Side-chain recognition between a nanobody and toxin HigB-2

The target is the bacterial toxin HigB-2: MVIIETPIFTRRIQAVLADDEYRLLQDQLVQQPDAGKIIPGSGGLRKLRWSADGRGKRGGIRVIYYWFVSPEVILMLFAYPKNERDDLTTDQLKQLKKIVEGEFR

The starting binder is a nanobody: EVQLLESGGGEVQPGGSLRLSCAASGFTFNAYFLSWYRQAPGKQREWVSEILGDAFTVYAESVKGRFTISRDNAKNTLYLQMSSLRAEDTAVYYCAKEEARRRGKGPAHWGQGTLVTVKP

Co-folded model of the target and the binder:
């Protein structure tokens, strides 16, 4: 299993998780690539709700990703804290799906 | 082949404005994040702003509210409108096509850069 990241994902995840916390998130996705639910109408984008233990009441983040089954790749697309925004708009989801299509034809 | 060509750099006074352009070819223009980076003398190259379509724009905190990224899909051209310029904005500005990758790698495709000098 290979995990790749968009640059925006890397910048955002580093702002909200320590490296050891992010490794736990990566380990969960390697073990269960379908842990995030498919976002309806997105063409297969998934949203994972995740929190690190012991961070008190500000723990939750959302991760938007795509899982390629063959070859097995997880493409990390976007991340945000629960309290920063609700959901991505339909237009934002369409734009993220275009990245998936461009990276893996 | 991917080609990125920056233009529009020059000298300006503090508080002034400039508009940078990046002509792009060799890829599907709206299927990738496109970015501006900059490199001041003696500093590491730093990310400035990023755009995907019309629905996603993101800015570094140091430029938020002063810089605006935009694009013209008919001309395959990326823009950076800079206003309220400061001495610390002096740098070579680069256009980049962003690609997903393992951490620790920068963009695979860069322009040659355009110099912006904000005179003291």
């Amino acid at each position: 299993m290979v995990i790749i990241e968009t640059p925006i994902f890397t910048r955002r995840i580093q702002a909200v998780l320590a490296d050891d916390e992010y490794r736990l998130l990566q380990d969960q996705l390697v073990q269960q690539p379908d842990a995030g639910k498919i976002i309806p109408g997105s063409g297969g984008l998934r949203k994972l709700r995740w929190s690190a233990d012991g961070r008190g009441k500000r723990g939750g983040i959302r991760v938007i990703y795509y899982w390629f089954v063959s070859p097995e790749v997880i493409l990390m697309l976007f991340a945000y804290p629960k309290n920063e925004r609700d959901d991505l708009t339909t237009d934002q989801l369409k734009q993220l799906k275009k990245i998936v299509e461009g990276e893996f034809r | 082949e991917v080609q990125l060509l920056e233009s529009g750099g020059g000298e300006v006074q503090p508080g002034g404005s400039l508009r940078l352009s990046c002509a792009a070819s060799g890829f599907t223009f709206n299927a990738y994040f496109l970015s501006w980076y900059r490199q001041a003398p003696g500093k590491q190259r730093e990310w400035v702003s990023e755009i995907l379509g019309d629905a996603f724009t993101v800015y570094a905190e140091s430029v938020k509210g002063r810089f605006t990224i935009s694009r013209d899909n008919a001309k395959n051209t990326l823009y950076l409108q800079m206003s309220s310029l400061r001495a610390e904005d002096t740098a070579v500005y680069y256009c980049a096509k962003e690609e997903a990758r393992r951490r620790g790698k920068g963009p695979a495709h860069w322009g040659q850069g355009t110099l912006v000098t904000v005179k003291p």

The site joins two stretches of the target. Near the N-terminus, a strand and helix present Ile4, Glu5, Ile8 and Arg11, largely to the binder's CDR3 loop and the surface around its Trp47 and Glu50. Near the C-terminus, a target helix bearing Gln95, Leu96 and Ile99 meets CDR1 and CDR2. Residues are numbered sequentially along each chain, without an antibody numbering scheme.

All structures and binding outcomes here are computed, and none has been measured. Each candidate is made from and compared with the reference, the best design so far, which is initially the starting binder.

1. The first candidate combines Phe56 to Arg in CDR2 with Arg103 to Gly in CDR3. Phe56 rests against target Phe78, Leu88, Gln92 and Leu96, while Arg103 forms a salt bridge with target Glu5. Per the model, the pair probably lowers affinity sharply. No reliable bound arrangement emerges. Placing a charge in a hydrophobic patch and removing a salt bridge could each be costly, but their effects cannot be separated.

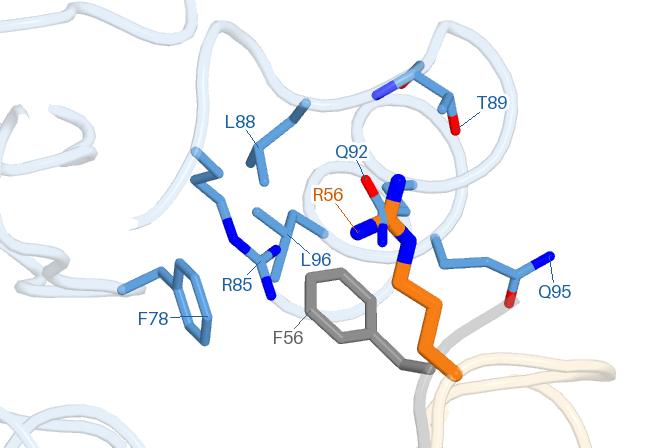
Phe56 to Arg is overlaid on the reference pose near target Phe78, Leu88 and Leu96, with the old side chain gray, the new one orange and target residues blue. These views use one predicted model apiece and draw its polar contacts as dashes; the text counts only contacts that most of the models share.

2. Ala100 to Leu enlarges a CDR3 residue that touches target Ile4, Thr6 and Glu103 and hydrogen-bonds to Glu103 through its backbone. The result is a predicted gain in affinity, and this candidate becomes the reference. Leucine keeps those neighbors but loses the hydrogen bond, and packing shifts around target Ile8. The larger nonpolar side chain probably fills the space more completely.

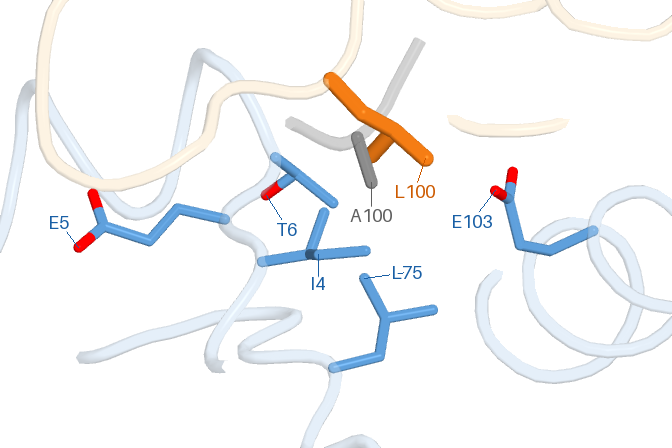
Ala100 to Leu is shown beside target Ile4, Thr6 and Glu103.

3. Leu100 to Val shortens the side chain lying against target Ile4, Thr6 and Glu103. In the model, this renders the binder less sticky toward the target, so leucine stays. Valine retains those partners and adds target Leu75, but binder Asp54 loses its bonds to target Gln95 and Lys98. Branching nearer the backbone may seat the binder differently.

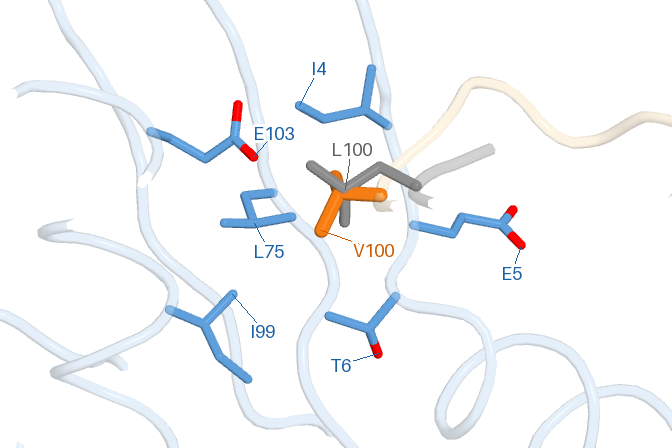
Leu100 to Val appears among target Ile4, Thr6, Leu75 and Glu103.

4. Leu100 to Tyr offers an aromatic ring to the same target residues, Ile4, Thr6 and Glu103. This candidate is predicted to underperform the reference by a wide margin. It cannot be placed on the target with confidence, suggesting that a space suited to leucine does not accommodate a long, rigid ring with a polar tip.

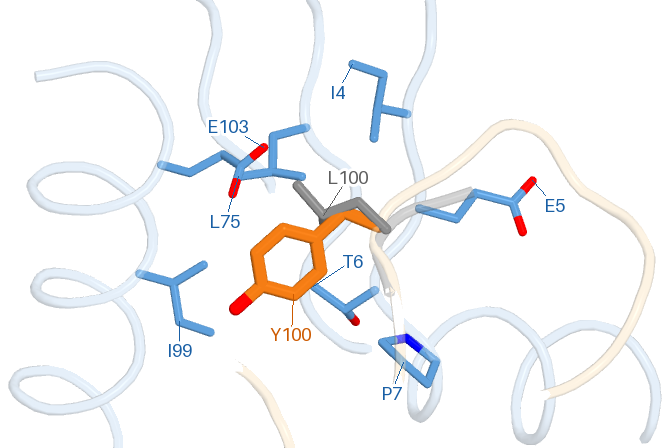
Leu100 to Tyr is drawn with target Ile4, Thr6, Leu75 and Glu103.

5. Arg102 to Tyr changes a CDR3 residue that leans on target Ile4. With this replacement, modelled binding strengthens, and Tyr102 joins the reference. The ring meets target Val2, while binder Leu100 leaves target Ile4 and binder Arg101 approaches the like charge of target Arg11. An aromatic face plausibly suits the strand's nonpolar side chains better than a charged group does.

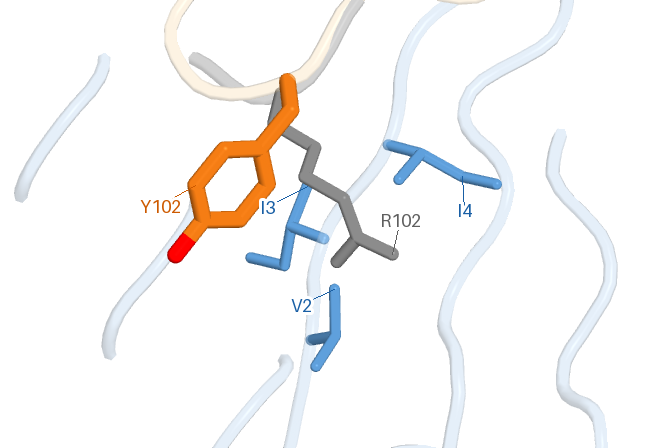
Arg102 to Tyr is shown along target Val2, Ile3 and Ile4.

6. Ala55 to Ser adds a hydroxyl to a CDR2 residue now touching target Gln95. Applied to the reference, it is computed to be roughly neutral and is not retained. Serine hydrogen-bonds to target Asp91 and Gln95. These bonds may only repay the cost of taking the polar groups away from water.

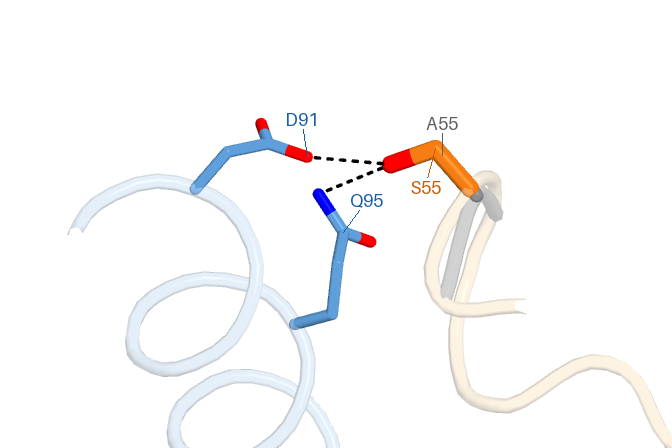
Ala55 to Ser appears beside target Asp91 and Gln95.

7. Leu52 to Ser puts a small polar residue where CDR2 contacts target Ile8 and Phe78. The model indicates a steep fall in affinity, and leucine is kept. No dependable structure of the complex results. Serine probably leaves this hydrophobic surface poorly covered.

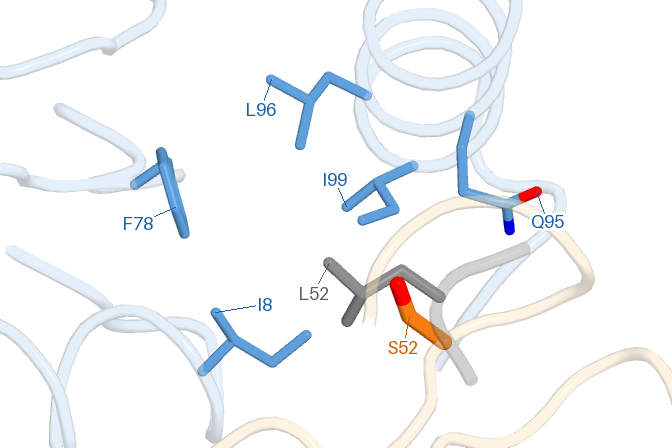
Leu52 to Ser is drawn among target Ile8, Phe78, Leu96 and Ile99.

8. Ala55 to Gln extends the side chain adjoining target Gln95. A large loss of affinity is predicted. Glutamine reaches target Gln92 as well as Gln95, but binder Trp47 and Leu52 both part from target Ile8, and binder Tyr32 from target Ile99. Other binder residues move against Ile8, so the cost may lie in a less favorable seating of the whole interface.

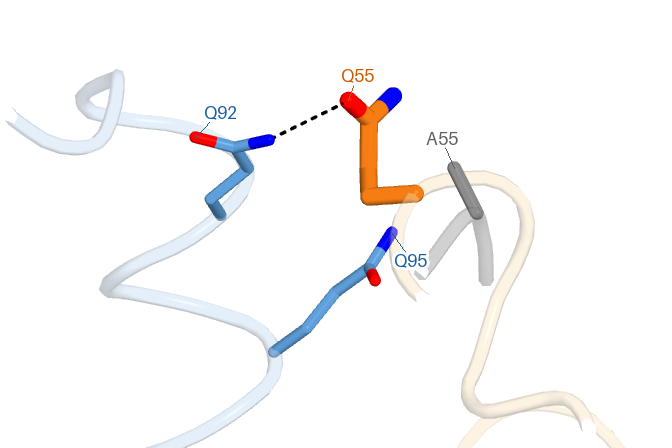
Ala55 to Gln is shown near target Gln92 and Gln95, with the reference binder overlaid on the new pose.

9. Asn30 to His in CDR1 accompanies Arg101 to Phe in CDR3. Asn30 only grazes target Arg105, whereas Arg101 pairs its backbone with that of target Glu5, touches Pro7 and Thr10, and lies near Arg11. Together the replacements leave the modelled binder far less sticky. His30 has no consistent partner, and Phe101 meets target Ile4 without the backbone bond. Losing that pairing is a plausible cause, though neither replacement is tested alone.

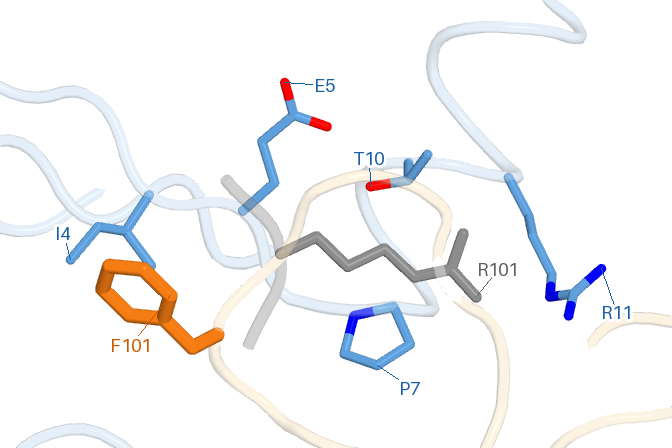
Arg101 to Phe appears with target Ile4, Glu5, Pro7, Thr10 and Arg11.

10. Phe33 to Tyr in CDR1 is paired with Glu98 to Arg in CDR3. Phe33 contacts target Thr6, Pro7 and Ile99, and Glu98 touches target Pro7 and forms a salt bridge with Arg11. In predicted binding, this candidate falls far behind the reference. Its position on the target is uncertain. Repulsion from target Arg11, a poorly accommodated tyrosine hydroxyl, or both could be responsible.

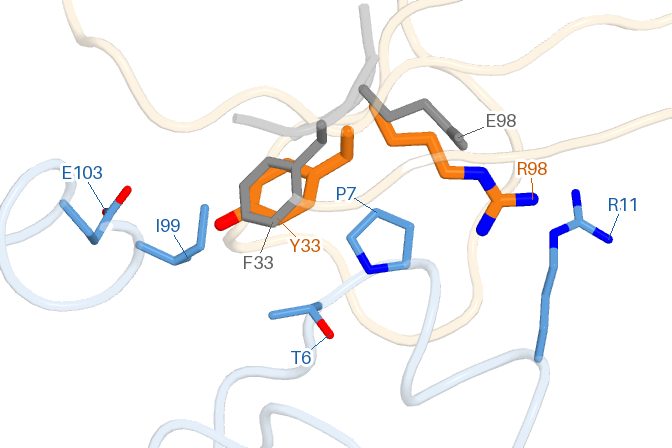
Phe33 to Tyr and Glu98 to Arg are drawn with target Thr6, Pro7, Arg11 and Ile99.

11. Tyr32 to Arg in CDR1 and Ala55 to His in CDR2 alter residues that touch target Ile99 and Gln95, respectively. With both applied, binding is expected to remain about the same, and the reference stands. Arg32 brushes target Lys98 and Ile99, while His55 hydrogen-bonds to target Gln95. Both positions may tolerate these residues, or the effects may cancel. Bulk alone therefore seems unlikely to explain the result with Gln55.

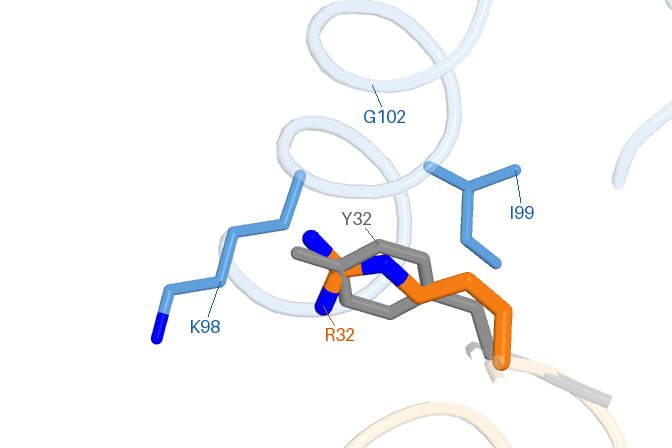
Tyr32 to Arg is shown near target Lys98, Ile99 and Gly102.

12. Phe33 to Met is combined with Ala55 to Ser. Phe33 lies against target Thr6, Pro7 and Ile99, and Ala55 against target Gln95. The combination favors binding in the model, and both replacements enter the reference. Met33 keeps target Thr6 and Ile99, and Ser55 bonds to target Asp91 and Gln95. Binder Leu52 and Leu100 also regain target Leu96 and Ile4, respectively. Because Ser55 alone is neutral, methionine probably supplies the gain, alone or in concert with it, perhaps by flexing to let its neighbors settle.

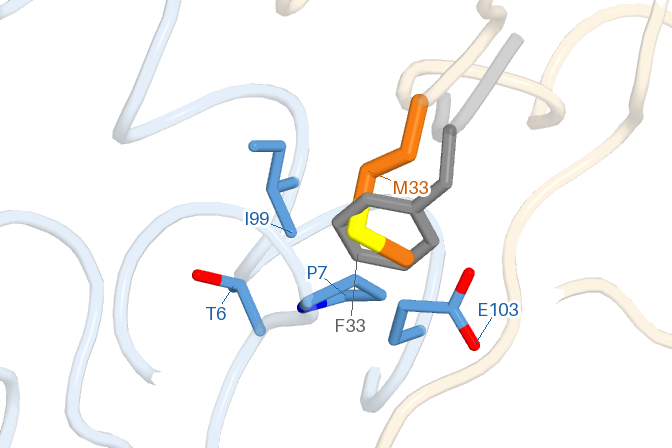
Phe33 to Met appears among target Thr6, Pro7 and Ile99.

13. Gly53 to Ala adds a methyl group where CDR2 skims target Gln95, Lys98 and Ile99. According to the model, affinity probably drops greatly. No convincing bound structure is obtained. Glycine may allow a close approach to the helix, or a backbone conformation that other residues adopt poorly.

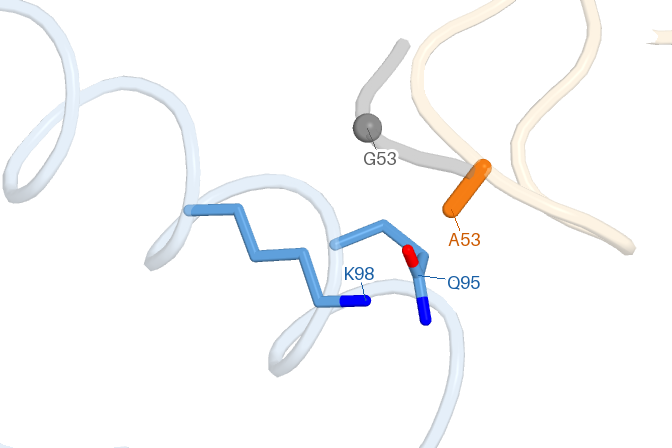
Gly53 to Ala is overlaid on the reference pose beside target Gln95 and Lys98.

14. Tyr32 to Asn and Met33 to His change adjacent CDR1 residues. The tyrosine contacts target Lys98 and Ile99, and the methionine target Thr6 and Ile99. The predicted outcome is a large loss of affinity. Asn32 makes no lasting contact, His33 touches target Pro7 and Ile99, and binder Asn30 leaves target Gly102. The more polar pair probably covers Ile99 less well, though each residue's share is unknown.

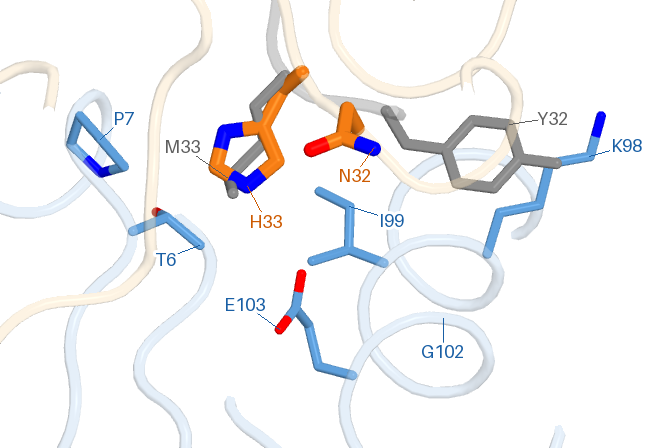
Tyr32 to Asn and Met33 to His are shown with target Thr6, Pro7, Lys98 and Ile99.

15. Asn30 to Gln comes with Tyr102 to Leu. In the current reference, Asn30 sits against target Gly102, and binder Tyr102 against target Ile4. The pair makes the binder much less adherent in the model. Gln30 finds no steady partner, Leu102 only grazes target Val2 and Ile3, and binder Tyr32 loses target Lys98 and Ile99. Either replacement may loosen an edge of the interface and disturb the packing within.

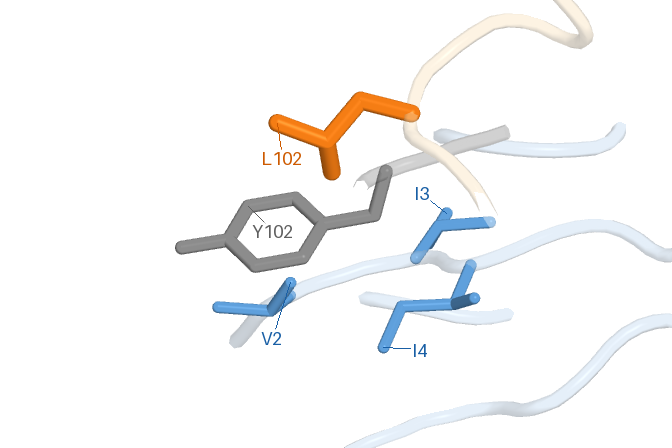
Tyr102 to Leu is drawn along target Val2, Ile3 and Ile4.

16. Leu52 to Ile moves the branch point of a side chain now touching target Ile8, Phe78, Leu96 and Ile99. This candidate roughly matches the reference in predicted binding, and leucine remains. Isoleucine trades target Phe78 for Gln95 and keeps the rest. Read alongside the serine result, this suggests that nonpolar bulk matters here more than exact shape.

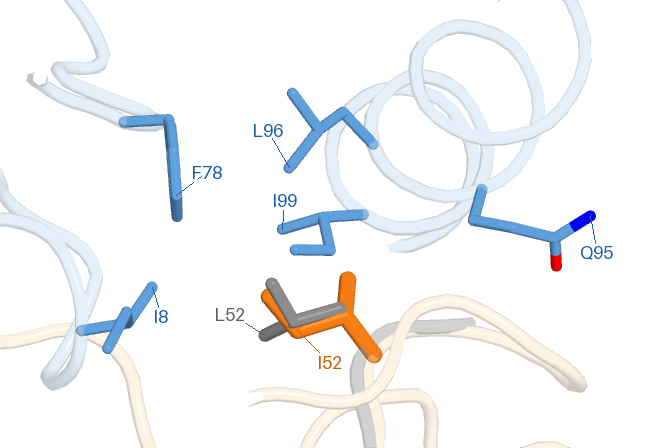
Leu52 to Ile appears among target Ile8, Phe78, Gln95, Leu96 and Ile99.

17. Gly53 to Ile introduces a branched side chain where the binder lightly touches target Gln95, Lys98 and Ile99. Applied to the reference, it is computed to disfavor binding strongly. Isoleucine presses against target Lys98 and Ile99, but binder Tyr32 loses both, and binder Asn30 leaves target Gly102. As with alanine, a side chain here probably crowds the helix or distorts the loop.

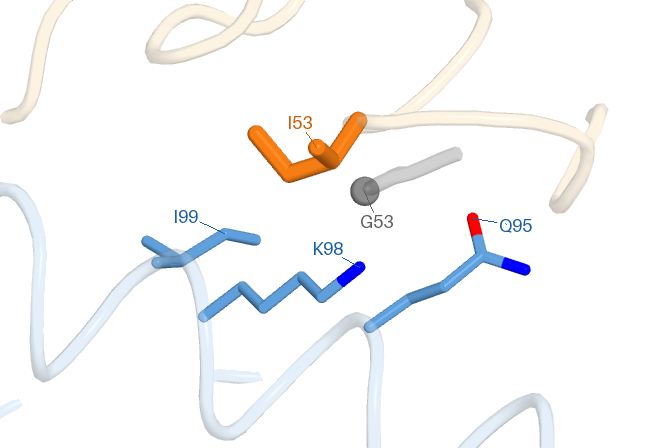
Gly53 to Ile is shown beside target Gln95, Lys98 and Ile99.

The best design overall is candidate 12, which is predicted to bind far better than the starting nanobody. It carries Phe33 to Met, Ala55 to Ser, Ala100 to Leu and Arg102 to Tyr.

Its sequence is: EVQLLESGGGEVQPGGSLRLSCAASGFTFNAYMLSWYRQAPGKQREWVSEILGDSFTVYAESVKGRFTISRDNAKNTLYLQMSSLRAEDTAVYYCAKEELRYRGKGPAHWGQGTLVTVKP

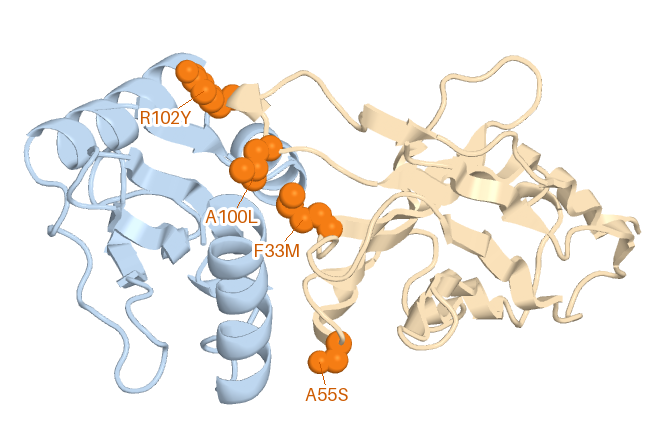
The whole final complex shows the target in pale blue and the binder in pale orange, with side chains that differ from the start as orange spheres.

Against this target, the predictions favor a closely fitted hydrophobic center. Binder position 52 takes leucine or isoleucine against target Ile8, Leu96 and Ile99, beside binder Phe56, which covers target Phe78 and Leu88. Flexible, nonpolar methionine appears to suit position 33. In CDR3, leucine is preferred at 100 over alanine, valine and tyrosine, and tyrosine at 102 over arginine, next to the target's N-terminal strand.

Polar contacts surround this center in the favored design. Binder Glu50 and Tyr37 engage target Arg11, binder Asp54 pairs with target Lys98, and the backbone of binder Arg101 bonds to that of target Glu5, although none of these contributions is isolated. Binder Ser55 adds hydrogen bonds with no clear predicted benefit of its own.

The predictions argue against replacing the binder's Gly53, and against serine at 52 or glutamine at 55. With less certainty, because the replacements come in pairs, they also discourage arginine at 56 or 98, phenylalanine at 101, leucine at 102, and asparagine at 32 with histidine at 33. A new contact is best judged together with the packing it displaces elsewhere.